What a nanobody needs to hold the loop-rich face of a PAAR domain-containing protein

The surface in question is a patch of mostly loops, flanked by short stretches of strand, on a PAAR domain-containing protein from Pseudomonadota. PAAR proteins are best known for capping the spike of the type VI secretion system. The patch is mixed: small residues, a few greasy ones, and both acidic and basic side chains close together. The binder is a nanobody, and the structures and verdicts below are all computed; nothing here is a lab measurement.

Target sequence: MATRYYITLGASTTAGGTVTSASSLLALDGVKVALEGDQVSCPVCGTTGIIGLDGPRLPARHDGRQYALDGDLCLCRCDPPPRLVAVQHLCGQ
Starting nanobody: QVQLVESGGGLVQAGGSLRLSCAASGFTFEIASEHWYRQAPGKEREWVAAIIIGGGTIHYADSVKGRFTISRDNAKNTVYLQMNSLKPEDTAVYYCNVVVEVSTRTFEEYWGQGTQVTVSS

Here is the predicted structure of the unmutated complex.
Amino acid sequence: MATRYYITLGASTTAGGTVTSASSLLALDGVKVALEGDQVSCPVCGTTGIIGLDGPRLPARHDGRQYALDGDLCLCRCDPPPRLVAVQHLCGQ
Amino acid sequence: QVQLVESGGGLVQAGGSLRLSCAASGFTFEIASEHWYRQAPGKEREWVAAIIIGGGTIHYADSVKGRFTISRDNAKNTVYLQMNSLKPEDTAVYYCNVVVEVSTRTFEEYWGQGTQVTVSS
């Protein structure tokens, strides 16, 4: 199985969006890792979405929320939802 | 090795036009989307335009709609940004960005080095 890297604050989406919050306590090179439910801007539909999970992952949680991974969803008004793109390739599951 | 090289920037008078090019090489994966971004001095990088390949749709930031046109020449593996009716507010370094799906739920993005556009009044 290919590694799915953690999504960090400032990561892009396939629709040109940006992860705008990261609520975990895990940081990679000083940049926080995002969780499900963290915010993502989407310029295509003009809305702020939240991170939705897609696919299997390890059960690790912070405050009951799972860690966001490469290819997770930007749940905005776009259909289909845009995908998150990891900007670091050092840490993942 | 994937490389993106922007060109076509320069100094232009307000009301003028420029055409930016982003030549891509070394691609081995299916492209999911292609974008132009810009960053003015002292500001955060701003999304400008996109081609979403997996739906064949094209999108623009409100600030550039009707003035800018993104397009692609598949034979040259090149993305263009035609910028018309330029304003001083369009002054920025323009970056191309390509997102590829390398496997199921696994994406990579690539950035060019940027090309300066300066619009004088």

Both chains are numbered sequentially from their first residue. In the starting model, the binder's CDR1 residues Ser33 and His35 hydrogen-bond to the backbone of the target's Thr14, and His35 also sits against Ala15. Framework Trp47 covers the target's Gly16, Pro43 and Val44, with CDR2 His59 also on Val44. CDR3 does the rest. Arg105 pairs with the target's Asp54, Phe107 lies over Thr14, Gly71, Arg83 and Val85, and Glu109 hydrogen-bonds to Ser12. This starting nanobody is the first incumbent, and each design below is compared with the incumbent of the moment.

The first design carries p.Arg105Glu. In the incumbent, the binder's Arg105 forms a salt bridge with the target's Asp54 and lies against Arg4 and Gly55, although its positive charge is also close to the target's Arg4 and Arg83. Binding strength for the p.Arg105Glu variant seems far lower than for the incumbent, as predicted, so the arginine stays. The model finds no placement it trusts, which leaves no new contacts to read. A likely reason is charge: glutamate cannot pair with Asp54 and brings a second negative charge toward it.

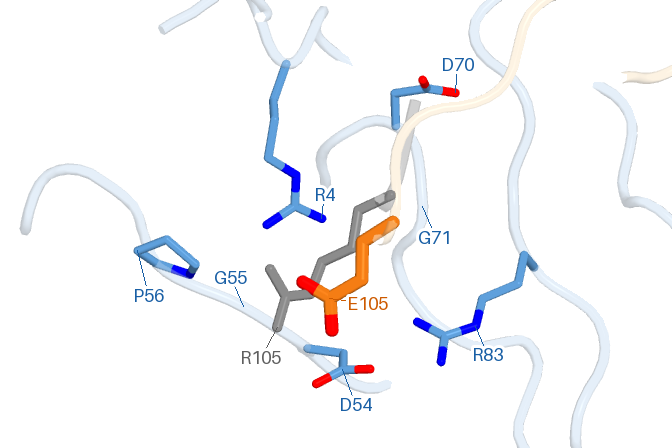
p.Arg105Glu in close-up, with the old side chain in gray, the new one in orange, and target residues including Arg4, Asp54, Gly55 and Arg83 in blue. In every panel, a dashed line is a polar contact in that particular model; the text follows the consensus of the predictions, so the two can differ.

The next design combines two mutations, p.Ala32Val in CDR1 and p.Phe107Tyr in CDR3. Ala32 has no steady contact with the target, while Phe107 covers Thr14, Gly71, Arg83 and Val85 and uses its backbone to hydrogen-bond to Asp70. With both mutations in place, the target is predicted to be engaged better than by the incumbent, so this double mutant becomes the new incumbent. Val32 now rests on the target's Thr14, and Tyr107 keeps every contact the phenylalanine had. The extra contact from the larger valine may help, but the two changes arrive together and neither can be given the credit.

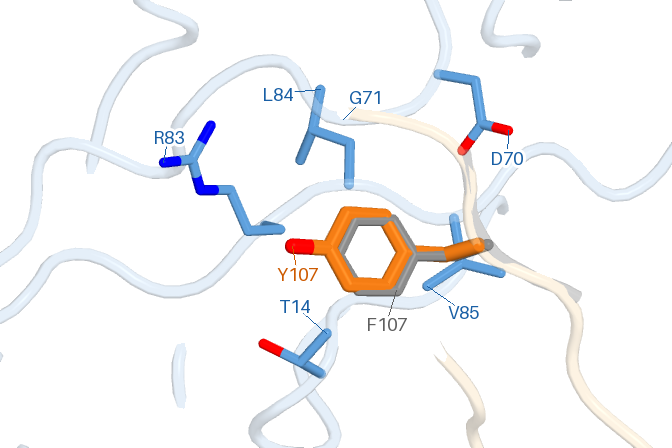
p.Phe107Tyr in close-up, beside the target's Thr14, Asp70, Gly71, Arg83, Leu84 and Val85.

Position 105 comes up again with p.Arg105Lys, which swaps one positive side chain for another. The arginine being replaced still has its salt bridge to the target's Asp54 and its contacts with Arg4 and Gly55. Introducing p.Arg105Lys into the binder sharply decreases its predicted affinity for the target, and the incumbent is unchanged. The modelled complex is too uncertain to show what the lysine touches. Since the charge is conserved, charge alone is probably not what makes arginine work here; its broader, flatter end group may matter too.

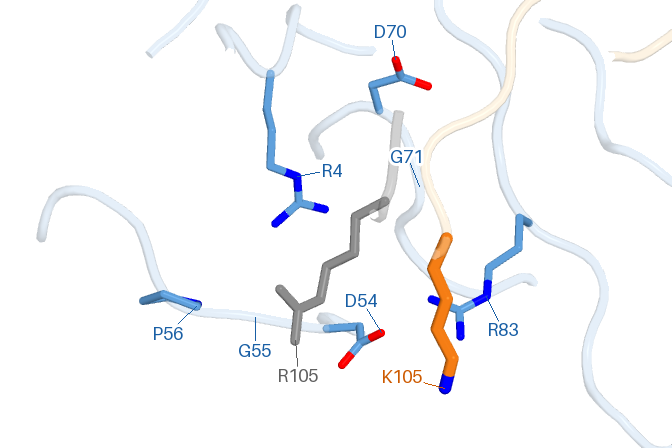
p.Arg105Lys laid onto the earlier design's pose, with the target's Arg4, Asp54, Gly55, Pro56, Asp70, Gly71 and Arg83 drawn.

The following design pairs p.Arg105Lys with p.Ser103Thr. Ser103 only grazes the target's Ala2, and Arg105 has the Asp54 and Arg4 contacts already described. Binding strength for the double mutant is predicted to be far lower than for the incumbent, which therefore stands. Again there is no dependable pose. The lysine alone already does this badly, so threonine at 103 evidently doesn't rescue it, and its own effect can't be separated out.

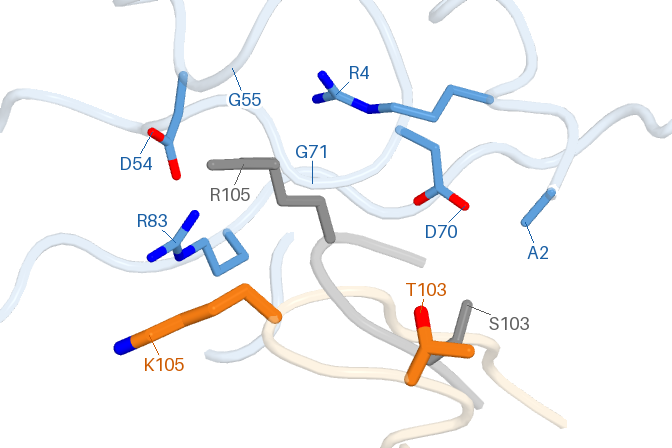
p.Arg105Lys and p.Ser103Thr laid onto the earlier design's pose, with target residues including Ala2, Arg4, Asp54 and Arg83 drawn.

Now p.Tyr107Gly, which strips the side chain from the middle of CDR3. The binder's Tyr107 covers the target's Thr14, Gly71, Arg83 and Val85, and its backbone hydrogen-bonds to Asp70. With p.Tyr107Gly in place, the target is predicted to be engaged far worse than by the incumbent, so Tyr107 is kept. The model cannot settle on a binding arrangement. Glycine has no ring to cover those four target residues, which is the probable cause.

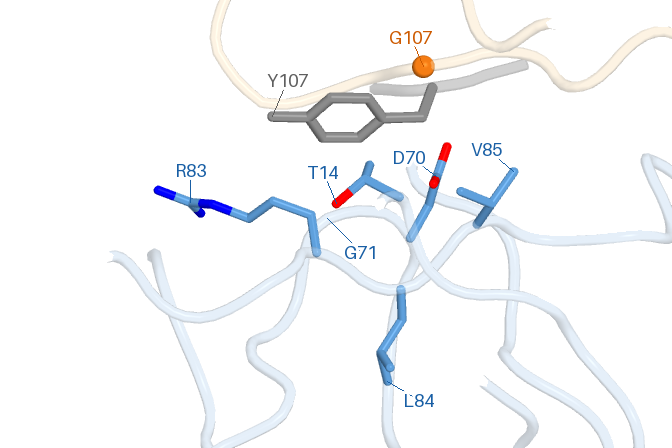
p.Tyr107Gly laid onto the earlier design's pose, near the target's Thr14, Asp70, Gly71, Arg83, Leu84 and Val85.

The next mutation is p.Glu109His, at the far end of the CDR3 contact. Glu109 hydrogen-bonds to the target's Ser12 and leans on Val85. Introducing p.Glu109His into the binder greatly decreases its predicted affinity for the target, and the glutamate remains. His109 still reaches Val85, but the hydrogen bond to Ser12 is missing from the model. That lost polar contact is a reasonable suspect.

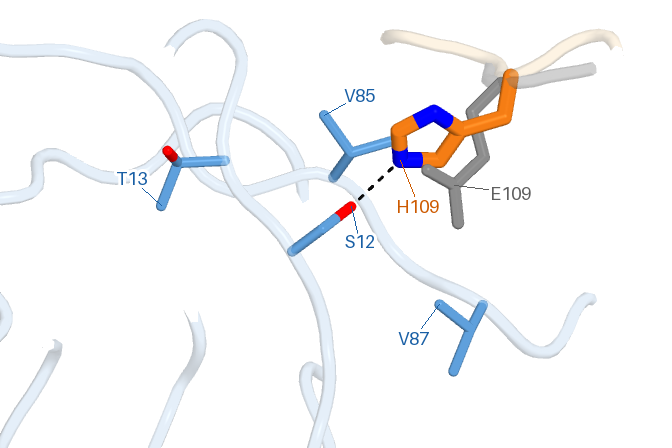
p.Glu109His in close-up, with the target's Ser12, Thr13, Val85 and Val87 drawn.

Then comes p.Arg105Asn, a shorter, uncharged but still polar replacement for the arginine that bridges to the target's Asp54. Binding strength for the p.Arg105Asn variant seems far lower than for the incumbent by the model's estimate, and nothing is carried forward. No trustworthy pose emerges. Asparagine can't form the salt bridge and has less side chain to lay over Arg4 and Gly55, so either loss could contribute.

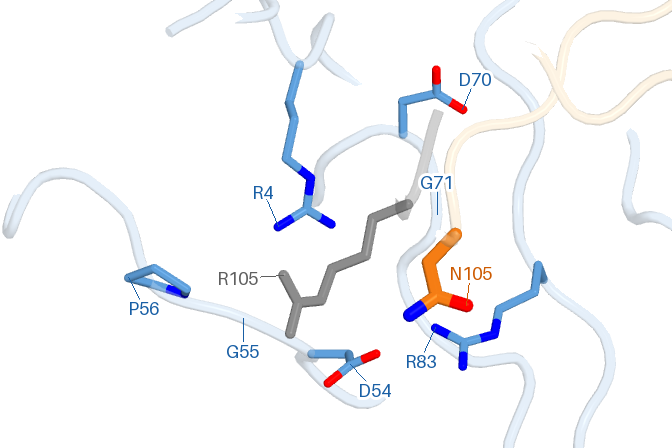
p.Arg105Asn laid onto the earlier design's pose, with target residues including Arg4, Asp54, Gly55 and Arg83 drawn.

The p.Arg105Gln design tests a longer neutral side chain against the same arginine contacts: Asp54, Arg4 and Gly55 on the target. With p.Arg105Gln in place, the target is predicted to be engaged far worse than by the incumbent, which holds its place. The interface is once more left unresolved. Glutamine adds length over asparagine but still has no charge for Asp54, so polarity alone doesn't appear to be enough.

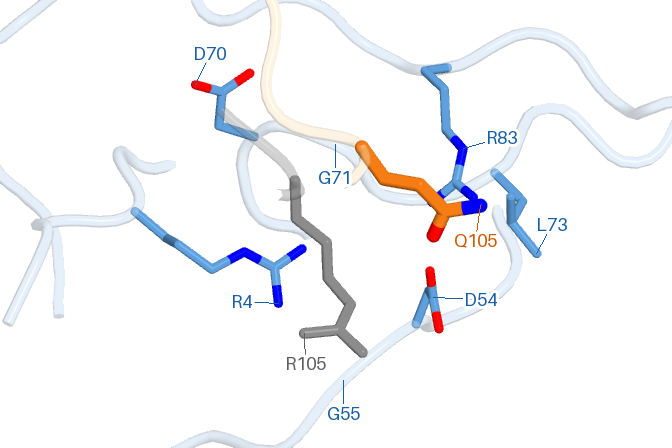
p.Arg105Gln laid onto the earlier design's pose, with target residues including Arg4, Asp54, Asp70 and Leu73 drawn.

Another double mutant follows: p.His59Ile in CDR2 with p.Glu109Tyr in CDR3. His59 sits against the target's Val44, and Glu109 has its hydrogen bond to Ser12 and its contact with Val85. Introducing the pair into the binder strongly decreases its predicted affinity for the target, so both original residues stay. The model commits to no pose. Tyrosine removes the negative charge at 109, which may hurt, but the blame can't be divided between the two positions.

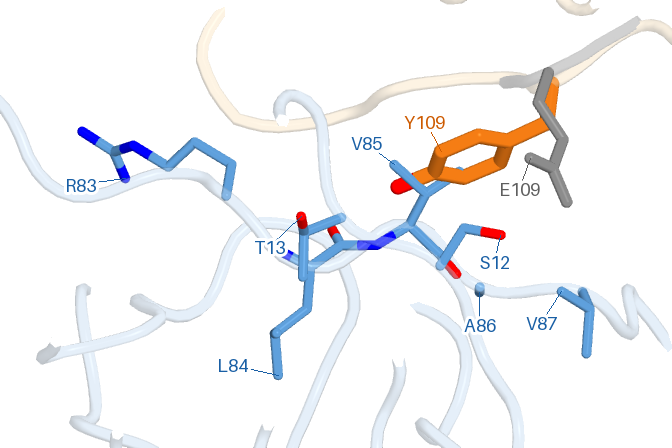
p.Glu109Tyr laid onto the earlier design's pose, with target residues including Ser12, Arg83, Val85 and Val87 drawn.

Next is p.Thr106Tyr. Thr106 lies at the edge of things, brushing the target's Ala2, Thr3, Arg4 and Asp70 without a firm hold on any of them. Binding strength for the p.Thr106Tyr variant seems higher than for the incumbent, as predicted, and it takes over as the incumbent. Tyr106 now lies against the target's Tyr5 and His89. A large aromatic side chain plausibly suits those two ring-bearing neighbors better than a small threonine does.

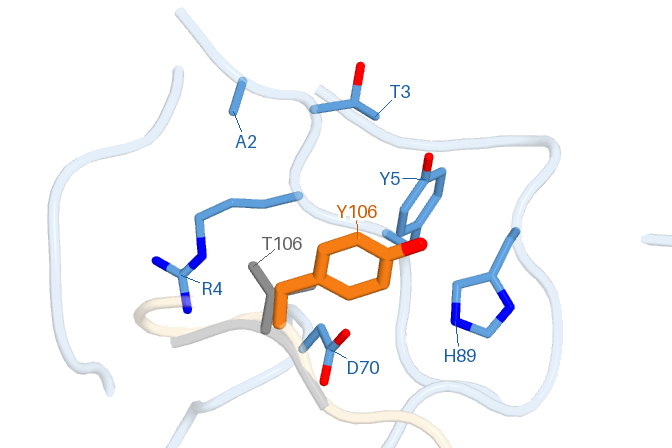
p.Thr106Tyr in close-up, with the target's Ala2, Thr3, Arg4, Tyr5, Asp70 and His89 drawn.

With Tyr106 present, p.Arg105Lys gets another look. In this incumbent, Arg105 keeps its salt bridge to the target's Asp54 and touches Arg4, Gly55 and Gly71. With p.Arg105Lys in place, the target is predicted to be engaged far worse than by the incumbent, and the arginine stays. This time the contacts are readable: Lys105 keeps the salt bridge but loses Arg4, Gly55 and Gly71, while the neighboring Tyr106 shifts from Tyr5 to Arg4. The salt bridge by itself seems not to make up for the lost coverage.

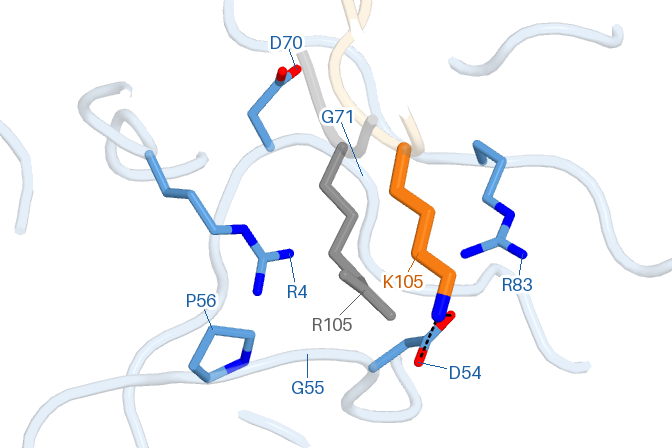
p.Arg105Lys in close-up, with the target's Arg4, Asp54, Gly55, Pro56, Asp70, Gly71 and Arg83 drawn.

The next design changes two neighbors, p.Arg105Tyr and p.Tyr106Arg, in effect swapping them. Arg105 holds Asp54 and its surroundings; Tyr106 covers the target's Tyr5 and His89. Introducing both into the binder leaves its predicted affinity for the target about unchanged, so the incumbent stays as it was. Tyr105 covers Arg4, Asp54, Gly55, Pro56 and Gly71 and hydrogen-bonds to Asp54, whereas Arg106 keeps Tyr5 but loses His89. A gain at one position may be offsetting a loss at the other, though this design alone can't show that.

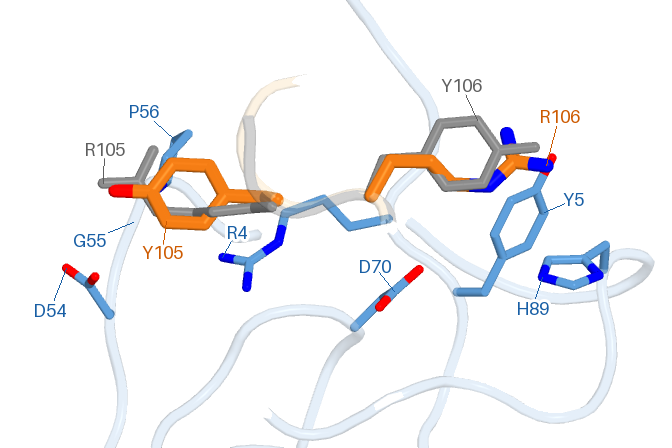
p.Arg105Tyr and p.Tyr106Arg in close-up, with target residues including Arg4, Tyr5, Asp54 and His89 drawn.

Here p.Arg105Tyr stands by itself, with Tyr106 left in place. It replaces the arginine's salt bridge to Asp54 and its contacts with Arg4, Gly55 and Gly71. Binding strength for the p.Arg105Tyr variant is predicted to be higher than for the incumbent, and it becomes the new incumbent. Tyr105 keeps the arginine's neighbors and adds Pro56, with no salt bridge. The aromatic ring probably makes up for the lost pairing, and it also removes a positive charge from beside the target's Arg4.

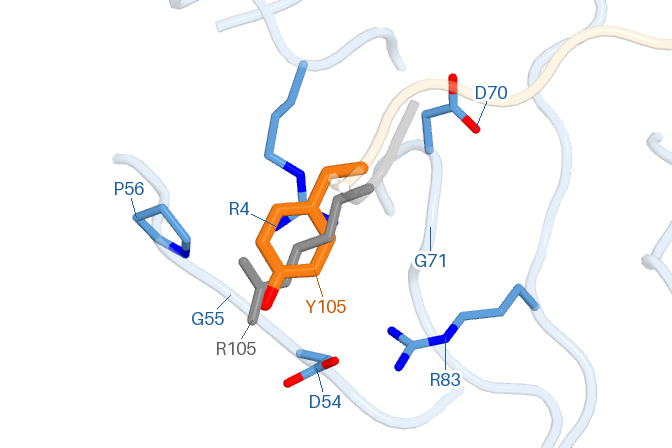
p.Arg105Tyr in close-up, with the target's Arg4, Asp54, Gly55, Pro56, Asp70, Gly71 and Arg83 drawn.

The design after that carries p.Val99Tyr, at the start of CDR3. Val99 merely skims the target's Thr14 and Val85. With p.Val99Tyr in place, the target is predicted to be engaged worse than by the incumbent, so the valine is retained. Tyr99 does pick up a hydrogen bond to Ser12 and contacts with Ser12, Thr14 and Val85, but Glu109 loses its contact with Val85. The bulkier residue may be competing for space that Glu109 already uses.

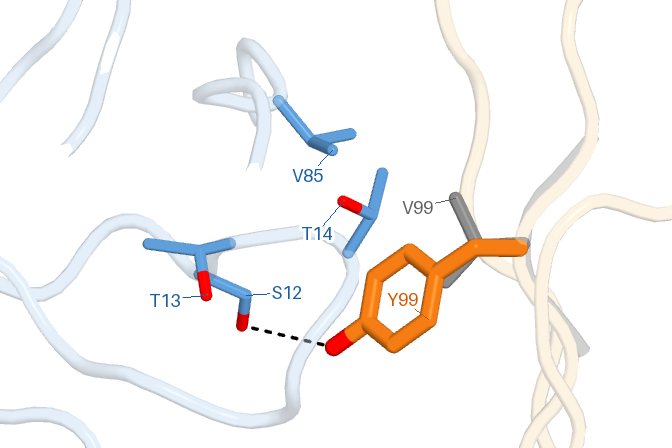
p.Val99Tyr in close-up, with the target's Ser12, Thr13, Thr14 and Val85 drawn.

Next, p.Tyr105Ile trades the aromatic ring for a smaller greasy side chain. Tyr105 covers the target's Arg4, Asp54, Gly55, Pro56 and Gly71. Introducing p.Tyr105Ile into the binder decreases its predicted affinity for the target by a large margin, and the tyrosine stays. The predicted pose is too shaky to list contacts. Isoleucine is hydrophobic but has no ring and no polar group, which seems a poor match for a spot bordered by charged residues.

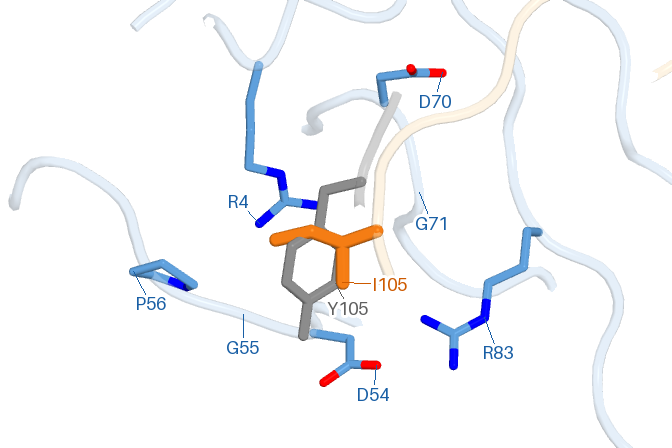
p.Tyr105Ile in close-up, with target residues including Arg4, Asp54, Pro56 and Gly71 drawn.

At the same position, p.Tyr105Gly removes the side chain altogether, along with its cover over Arg4, Asp54, Gly55, Pro56 and Gly71. Binding strength for the p.Tyr105Gly variant seems far lower than for the incumbent in the prediction, so Tyr105 remains. Gly105 scarcely meets the target's Asp70 and Gly71. The disturbance spreads, too: Val32 comes off Thr14, and Tyr106 leaves Tyr5 and His89 for Arg4. Losing the ring probably costs more than its own contacts.

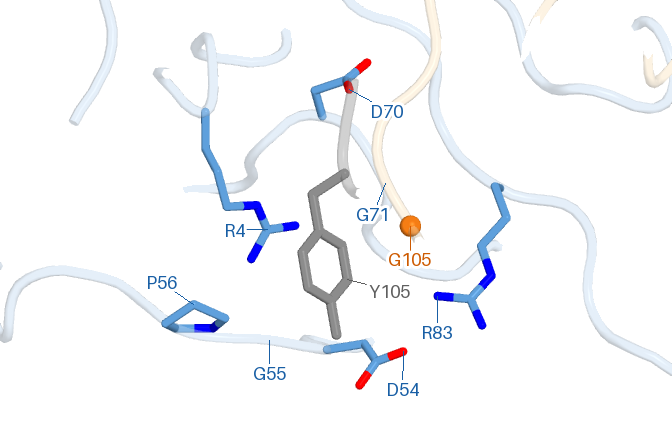
p.Tyr105Gly in close-up, with the target's Arg4, Asp54, Gly55, Pro56, Asp70, Gly71 and Arg83 drawn.

Finally p.Glu109His is tried in the current background, where Glu109 still hydrogen-bonds to the target's Ser12 and touches Val85. With p.Glu109His in place, the target is predicted to be engaged worse than by the incumbent, and the glutamate stays. His109 shows the same listed contacts as Glu109, including the Ser12 hydrogen bond, so the contacts don't explain this result.

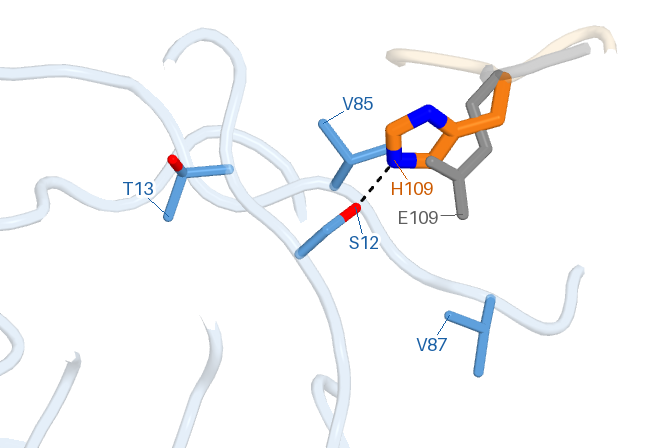
p.Glu109His in close-up, with the target's Ser12, Thr13, Val85 and Val87 drawn.

That leaves the p.Arg105Tyr design as the overall best, carrying p.Ala32Val, p.Arg105Tyr, p.Thr106Tyr and p.Phe107Tyr relative to the start. It is predicted to bind far better than the starting nanobody, in a confidently modelled pose.

Final nanobody: QVQLVESGGGLVQAGGSLRLSCAASGFTFEIVSEHWYRQAPGKEREWVAAIIIGGGTIHYADSVKGRFTISRDNAKNTVYLQMNSLKPEDTAVYYCNVVVEVSTYYYEEYWGQGTQVTVSS

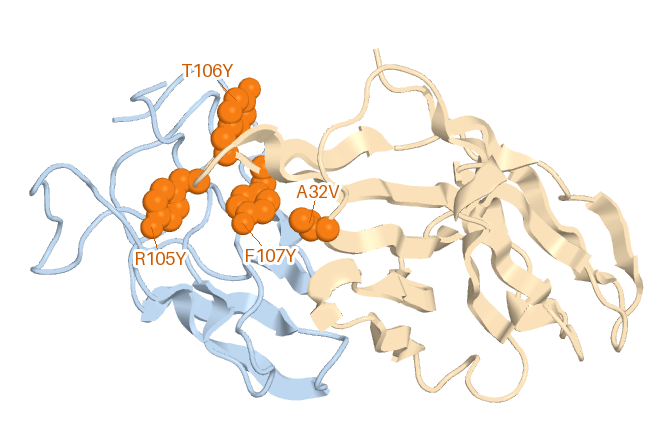
The whole final complex, with the target in pale blue, the binder in pale orange, and the side chains that differ from the start as orange spheres.

So what does this target want? The predictions favor a run of three tyrosines at the center of CDR3. Position 105 needs a broad side chain over Arg4, Asp54, Gly55 and Gly71: tyrosine does best, arginine is workable, and glutamate, lysine, asparagine, glutamine, isoleucine and glycine all fall far behind. A salt bridge to Asp54 is neither required nor sufficient. Position 106 favors tyrosine against the target's Tyr5 and His89; with Tyr105 present, it is predicted to beat arginine there. Position 107 needs a large side chain, since glycine fails badly, but whether tyrosine improves on phenylalanine is open because that change came with p.Ala32Val. The same doubt covers valine at 32.

Position 109 favors glutamate near Ser12 and Val85. Histidine loses out in both backgrounds, and tyrosine does so only in company with p.His59Ile, so that case is less clear. Keep 99 small, as extra bulk there appears to disturb Glu109. Ser33 and His35 on Thr14's backbone, and Trp47 on Pro43, persist in the final model but are never varied, so leaving them alone is the cautious choice, not a tested rule. Above all, avoid trimming the center of CDR3, and don't count on a matching charge or a single hydrogen bond to replace broad aromatic cover.